# Side-chain replacements in a nanobody against an ArsR/SmtB regulator

The target is a metalloregulator ArsR/SmtB family transcription factor from Brevundimonas.

Target sequence: MQPLSHPPDDALSLERIFHALGDPARLTIFRRIARGDGLACGEVCAVMPRSTLSVHTRILRDAGLIRSERRGKSVISRVRAEALEARFPGLLNLALTAPAVTFD

Starting nanobody, numbered sequentially along the chain: QVQLVESGGGSVQAGGSLRLSCAASGSTYSILRRGWFRQAPGKEREGVAALNKLDGRTYYANSVKGRFTVSLDNAKNTVYLQMNSLKPEDTALYYCAAALLPSRRALEPERYNYWGQGTQVTVSA

All structures and binding changes here are computed predictions, not measurements.

## 1. Arg33Thr and Arg111Asn

In the starting design, our first reference, binder Arg33 in CDR1 has no steady target contact. Arg111 in CDR3 forms a salt bridge with target Asp37 but lies near the positive target Arg78.

The pair is expected to help binding, and this variant becomes the reference. Thr33 also stays clear of the target, while Asn111 hydrogen-bonds to Arg78. Binder Tyr29 gains a hydrogen bond to target Glu85, and binder Arg105 settles against target Leu39. Relieving charge repulsion may outweigh losing the salt bridge, though neither replacement can take sole credit.

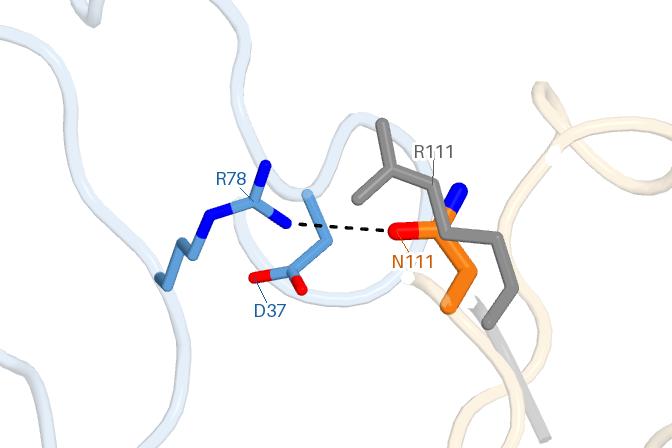
Arg111Asn near target Asp37 and Arg78, with the old side chain gray, the new one orange and target residues blue. Dashes in these pictures mark polar contacts in a single prediction; the description keeps to bonds found in a majority of the models.

## 2. Asn113His

Binder Asn113, in CDR3, hydrogen-bonds to Glu82 on a target helix.

Histidine is expected to make little difference, so the reference stands. Its ring rests against Glu82 without the hydrogen bond, suggesting that either kind of contact serves.

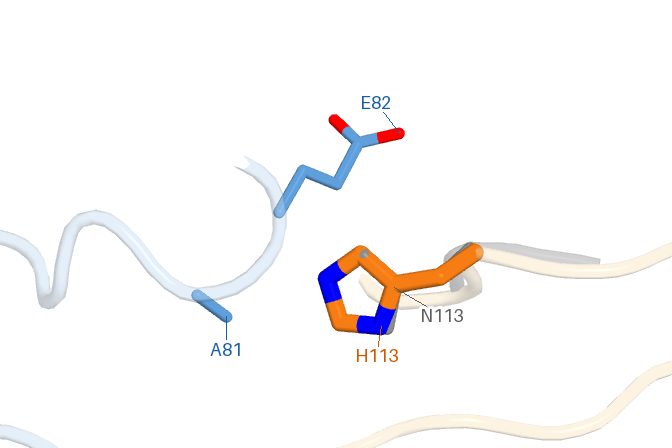
Asn113His with target Ala81 and Glu82.

## 3. Arg104Glu

Binder Arg104, in CDR3, lies against target Arg35, and their backbones share a hydrogen bond.

Predicted binding hardly moves, and Arg104 stays. Glutamate keeps the same contacts. A backbone bond does not depend on side-chain charge, which probably explains why the reversal is tolerated.

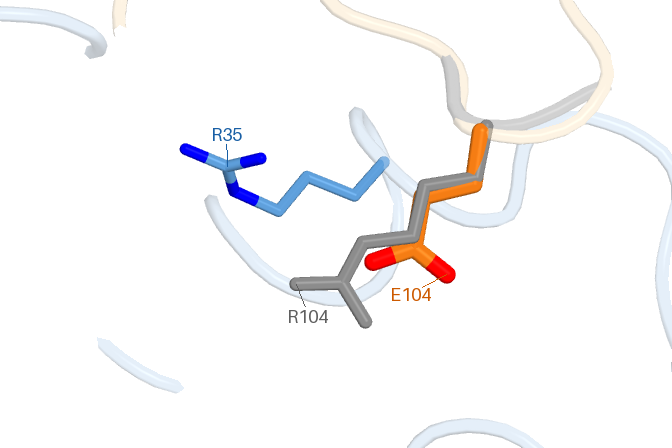
Arg104Glu beside target Arg35.

## 4. Leu54Arg

Binder Leu54, in CDR2, packs against Thr97 on a target helix.

Arginine is expected to hurt and is not kept. It still touches Thr97 and hydrogen-bonds to the backbone of target Leu96, while binder Ser30 bonds to target Glu85. However, binder Tyr29 loses its hydrogen bonds to target Glu85 and Asn93, and binder Arg105 leaves target Leu39. The longer, charged side chain may shift the nanobody at the cost of better contacts.

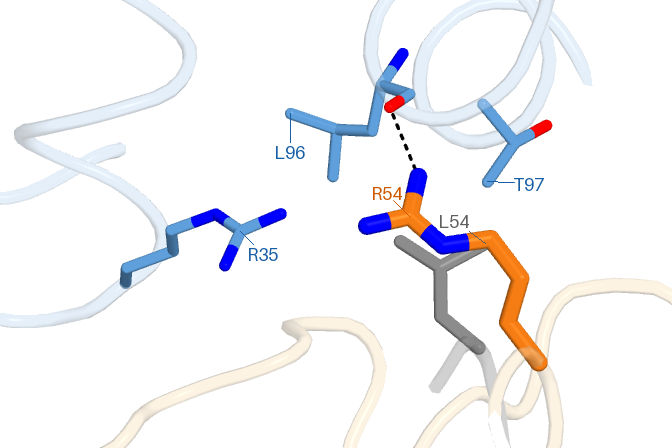
Leu54Arg with target Arg35, Leu96 and Thr97.

## 5. Leu100Ile and Ser103Arg

In CDR3, binder Leu100 packs against target Ala81 and Glu85, while Ser103 only grazes target Ala34, Arg35 and Asp37.

Together these replacements are expected to hurt badly, and both are dropped. No reliable bound arrangement emerges. Isoleucine branches closer to the backbone than leucine, and arginine is far larger than serine, so either could disturb the fit.

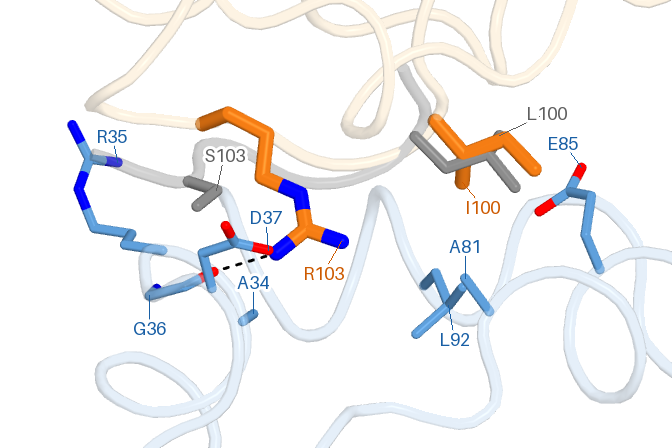
Leu100Ile and Ser103Arg with target Ala34, Arg35, Asp37, Ala81 and Glu85.

## 6. Leu100Asn

Here binder Leu100, resting on target Ala81 and Glu85, is replaced alone.

Asparagine is expected to hurt severely, so leucine remains. The complex cannot be modelled with confidence. Asparagine resembles leucine in outline but is polar, suggesting that this helical patch needs hydrophobic contact.

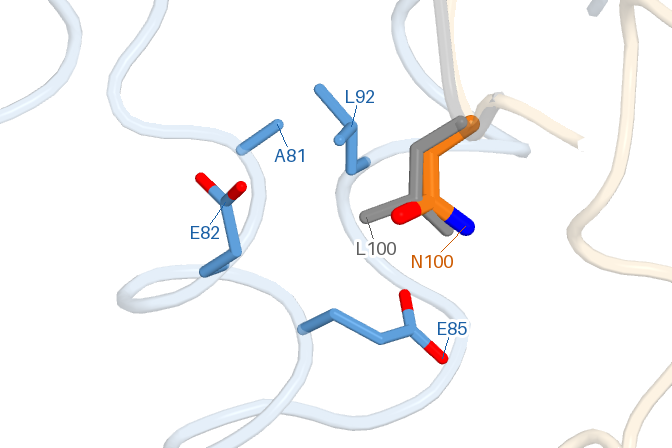
Leu100Asn laid onto the reference pose, with target Ala81, Glu82, Glu85 and Leu92.

## 7. Leu100Val

Valine now takes the place of binder Leu100 against target Ala81 and Glu85.

This too is expected to hurt greatly and is set aside. The nanobody's placement is again uncertain. Valine is hydrophobic but shorter and branched near the backbone, so the site probably needs leucine's reach and shape as well as its nonpolar character.

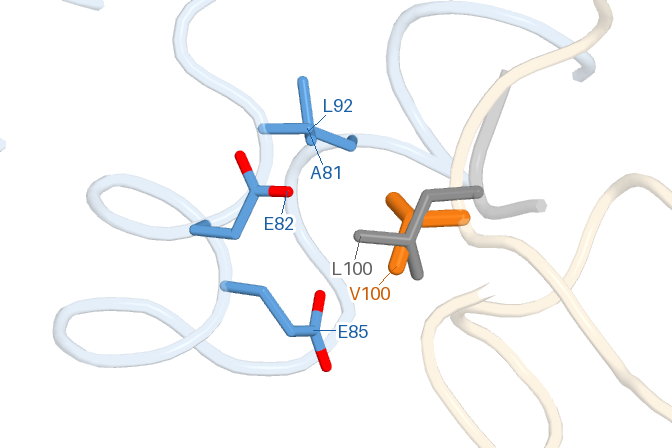
Leu100Val with target Ala81, Glu82, Glu85 and Leu92.

## 8. Tyr29Phe and Leu100Pro

Binder Tyr29, in CDR1, packs on target Gly90 and hydrogen-bonds to Glu85 and, through its backbone, Asn93. Binder Leu100 sits against target Ala81 and Glu85.

The combination is expected to hurt heavily, leaving the reference unchanged. No dependable pose is found. Phenylalanine lacks tyrosine's hydroxyl, and proline shortens the side chain while constraining the backbone. Given the sensitivity of position 100, proline could explain the loss alone.

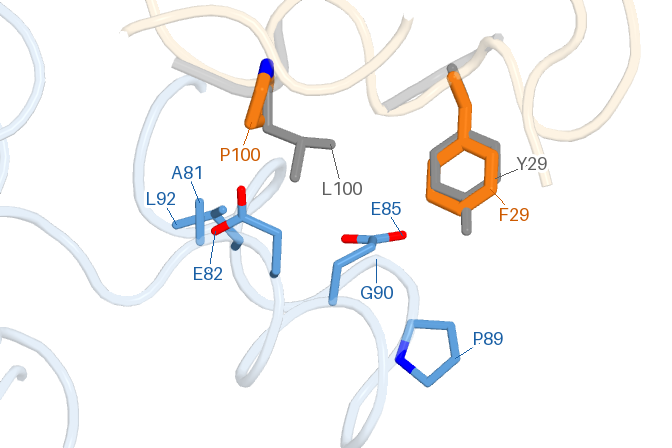
Tyr29Phe and Leu100Pro laid onto the reference pose, with target Ala81, Glu85, Pro89 and Gly90.

## 9. Ser30Val and Arg105Glu

Binder Ser30, in CDR1, brushes target Glu85 and Asn93. Arg105, in CDR3, leans on Leu39 in a target loop.

These replacements are expected to hurt a great deal, and neither is retained. The model cannot settle on a binding position. Glutamate might be repelled by target Asp37, or valine might crowd a polar spot; the effects cannot be separated.

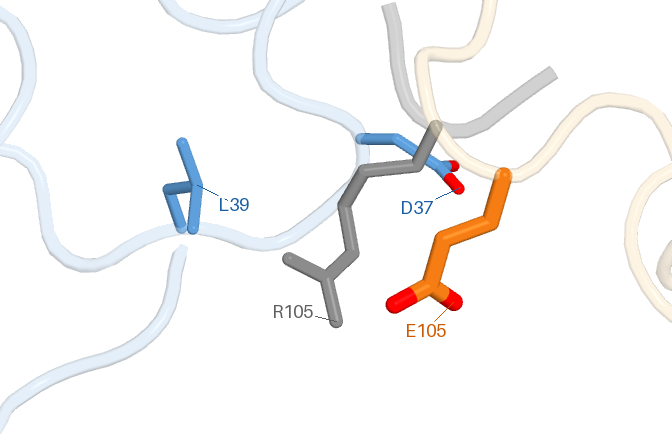
Arg105Glu near target Asp37 and Leu39.

## 10. Asn52Ser and Asn111Arg

Binder Asn52, in CDR2, makes no lasting target contact, while Asn111 hydrogen-bonds to target Arg78.

The pair is expected to hurt, so both asparagines stay. Ser52 makes no steady contact either. Arg111 recovers its salt bridge to target Asp37, along with its closeness to Arg78. Binder Ser30 replaces Tyr29 in bonding to target Glu85, and binder Arg105 loses target Leu39. This largely reverses the contact changes of variant 1, pointing to position 111 without excluding a role for Ser52.

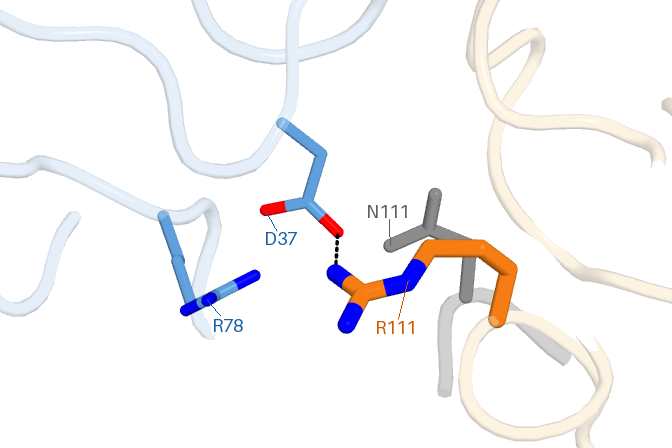
Asn111Arg with target Asp37 and Arg78.

## 11. Ser103Thr

Binder Ser103 makes only glancing contact with target Ala34, Arg35 and Asp37.

Threonine is expected to help, and this variant becomes the reference. Thr103 itself just skims Ala34 and Arg35. The gains lie elsewhere: binder Leu101 packs against target Ala34, and binder Tyr29 hydrogen-bonds to the backbone of target Gly90. The added methyl group may steady CDR3 in a shape that seats the nanobody better.

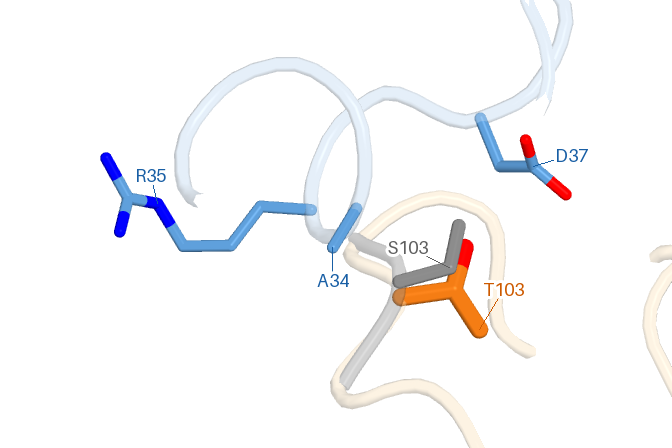
Ser103Thr with target Ala34, Arg35 and Asp37.

## 12. Leu32Ile and Thr103Ser

Binder Leu32, in CDR1, packs against target Leu96 and Thr97, while binder Thr103 lightly touches target Ala34 and Arg35.

This variant is expected to hurt markedly and is discarded. Ile32 keeps Leu96 but loses Thr97, and Ser103 resumes its earlier light contacts. Binder Ser30 bonds to target Glu85, but binder Tyr29 loses its hydrogen bonds to target Glu85, Gly90 and Asn93. Restoring serine undoes the previous gain, and isoleucine probably adds to the loss by unsettling CDR1.

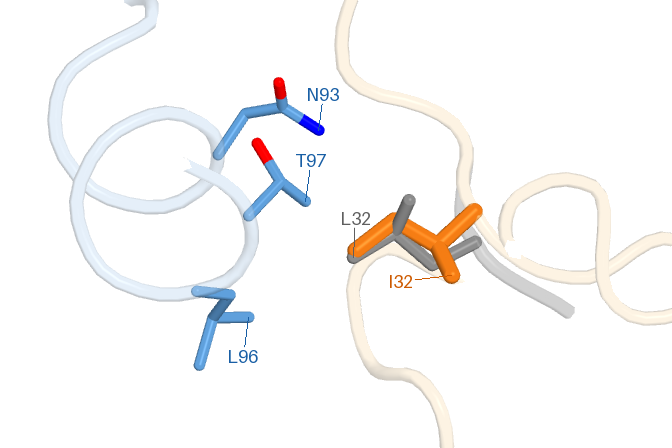
Leu32Ile with target Asn93, Leu96 and Thr97.

## 13. Pro102Trp and Arg104Trp

In CDR3, binder Pro102 grazes target Ala34, Arg35 and Leu96. Binder Arg104 lies against Arg35 despite their like charges, sharing a backbone hydrogen bond.

The tryptophans are expected to hurt severely, so the reference holds. No trustworthy complex results. Their bulky rings may not fit here, and removing proline could also loosen the loop.

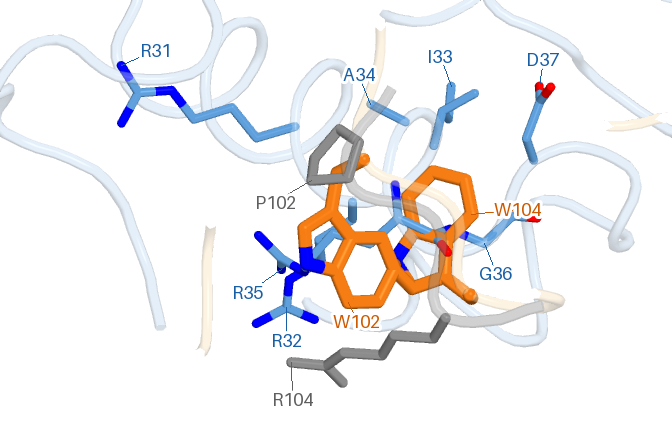
Pro102Trp and Arg104Trp laid onto the reference pose, with target Ala34, Arg35 and Asp37.

## 14. Leu100Arg and Thr103Phe

Binder Leu100 now packs on target Ala81, Glu82 and Glu85, and binder Thr103 skims target Ala34 and Arg35.

The pair is expected to hurt badly and is not adopted. The predicted pose is unreliable. Although the target's glutamates might seem to invite arginine, it probably cannot reproduce leucine's fit. Phenylalanine may also be too large for position 103.

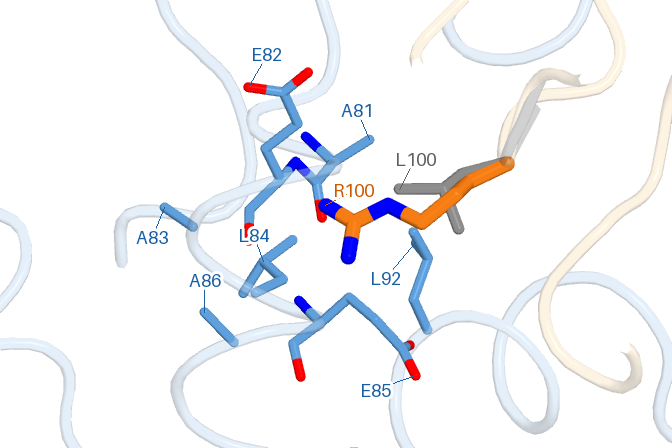
Leu100Arg laid onto the reference pose, with target Ala81, Glu82, Glu85 and Leu92.

## 15. Gly56Asp

Binder Gly56, in CDR2, has no steady contact with the target.

Aspartate is expected to neither help nor hurt appreciably, and glycine stays. Asp56 likewise stays clear, so its charge probably has little to act on.

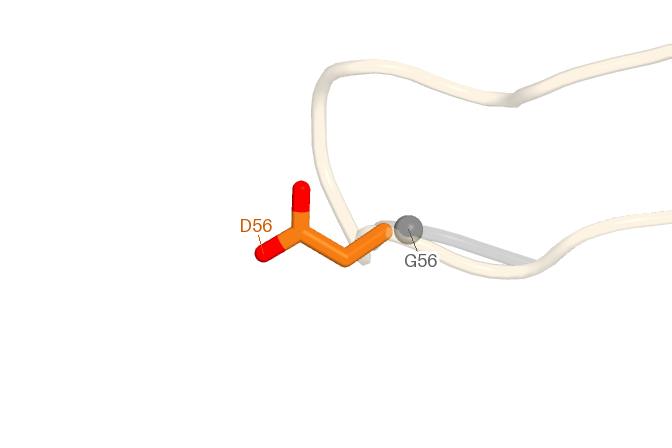
Gly56Asp, with no target residue close enough to be drawn.

## 16. Arg105Leu

Binder Arg105 hydrogen-bonds to the backbone of target Asp37 and packs on Leu39, close to the like charge of target Arg78.

Leucine is expected to leave binding about the same, so the reference is kept. Leu105 gives up those contacts and only brushes target Arg35. Arginine's contacts may be worth little, or may be offset by repulsion from Arg78.

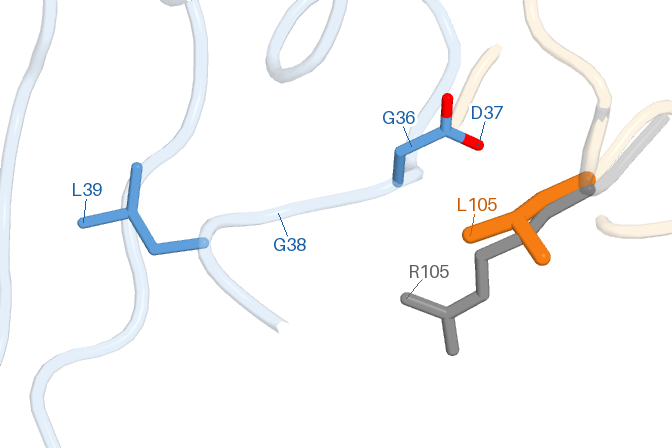
Arg105Leu beside target Asp37, Gly38 and Leu39.

## 17. Pro102Val

Binder Pro102, in light contact with target Ala34, Arg35 and Leu96, is replaced alone.

Valine is expected to hurt greatly, and proline remains. The nanobody no longer has a well-defined placement. Such faint contacts do not explain the loss; more likely, proline's ring holds CDR3 in the shape its neighbours need.

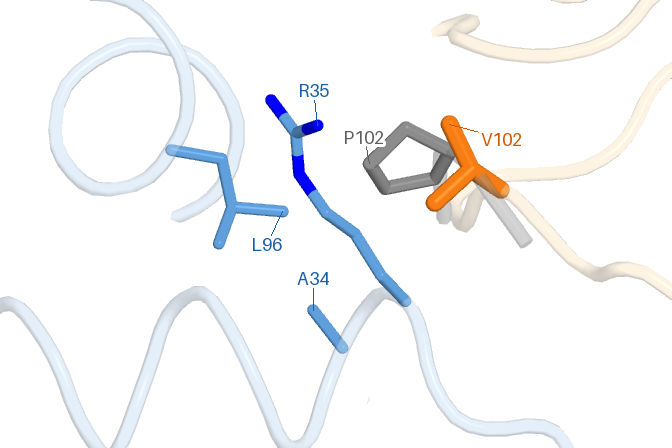
Pro102Val with target Ala34, Arg35 and Leu96.

## What this target wants from a binder

The best design is variant 11, carrying Arg33Thr, Ser103Thr and Arg111Asn. Its interface is modelled with confidence, and it is expected to bind far better than the starting nanobody.

Final sequence: QVQLVESGGGSVQAGGSLRLSCAASGSTYSILTRGWFRQAPGKEREGVAALNKLDGRTYYANSVKGRFTVSLDNAKNTVYLQMNSLKPEDTALYYCAAALLPTRRALEPENYNYWGQGTQVTVSA

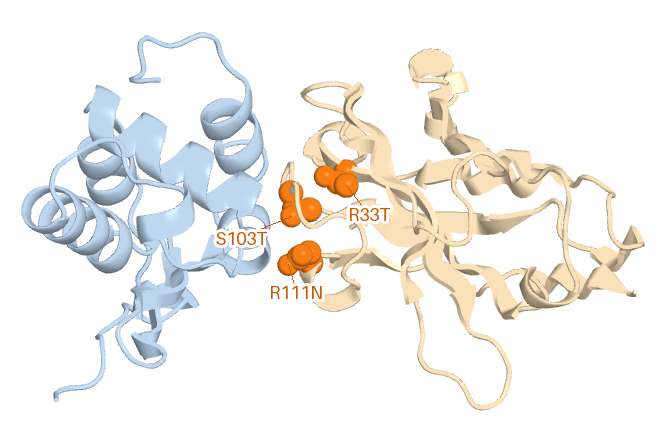
The final complex, with the target pale blue, the binder pale orange and side chains that differ from the start as orange spheres.

The predictions favor a precisely shaped CDR3. Keep binder Leu100 against target Ala81, Glu82 and Glu85, and keep Pro102, probably for loop shape. Between them, Leu101, which was never varied, makes broad contact with target Ala34, Asp37, Val79, Ala81 and Leu92. Threonine is preferred to serine at binder position 103. At 111, neutral asparagine facing target Arg78 appears better than arginine, though it was only tested alongside other replacements.

In CDR1 and CDR2, the favored designs keep binder Leu32 on target Leu96 and Thr97, and Leu54 on Thr97. They also preserve the hydrogen bonds from binder Tyr29 to target Glu85, Gly90 and Asn93.

Binder positions 56, 104, 105 and 113 each tolerate the single replacement tried, without predicted gain. The predictions argue against replacing Leu100 or Pro102, even with another hydrophobic residue, and against arginine at 54. Bulky residues at 102 to 104, isoleucine at 32, and valine at 30 with glutamate at 105 also warrant caution, though that evidence comes from paired replacements.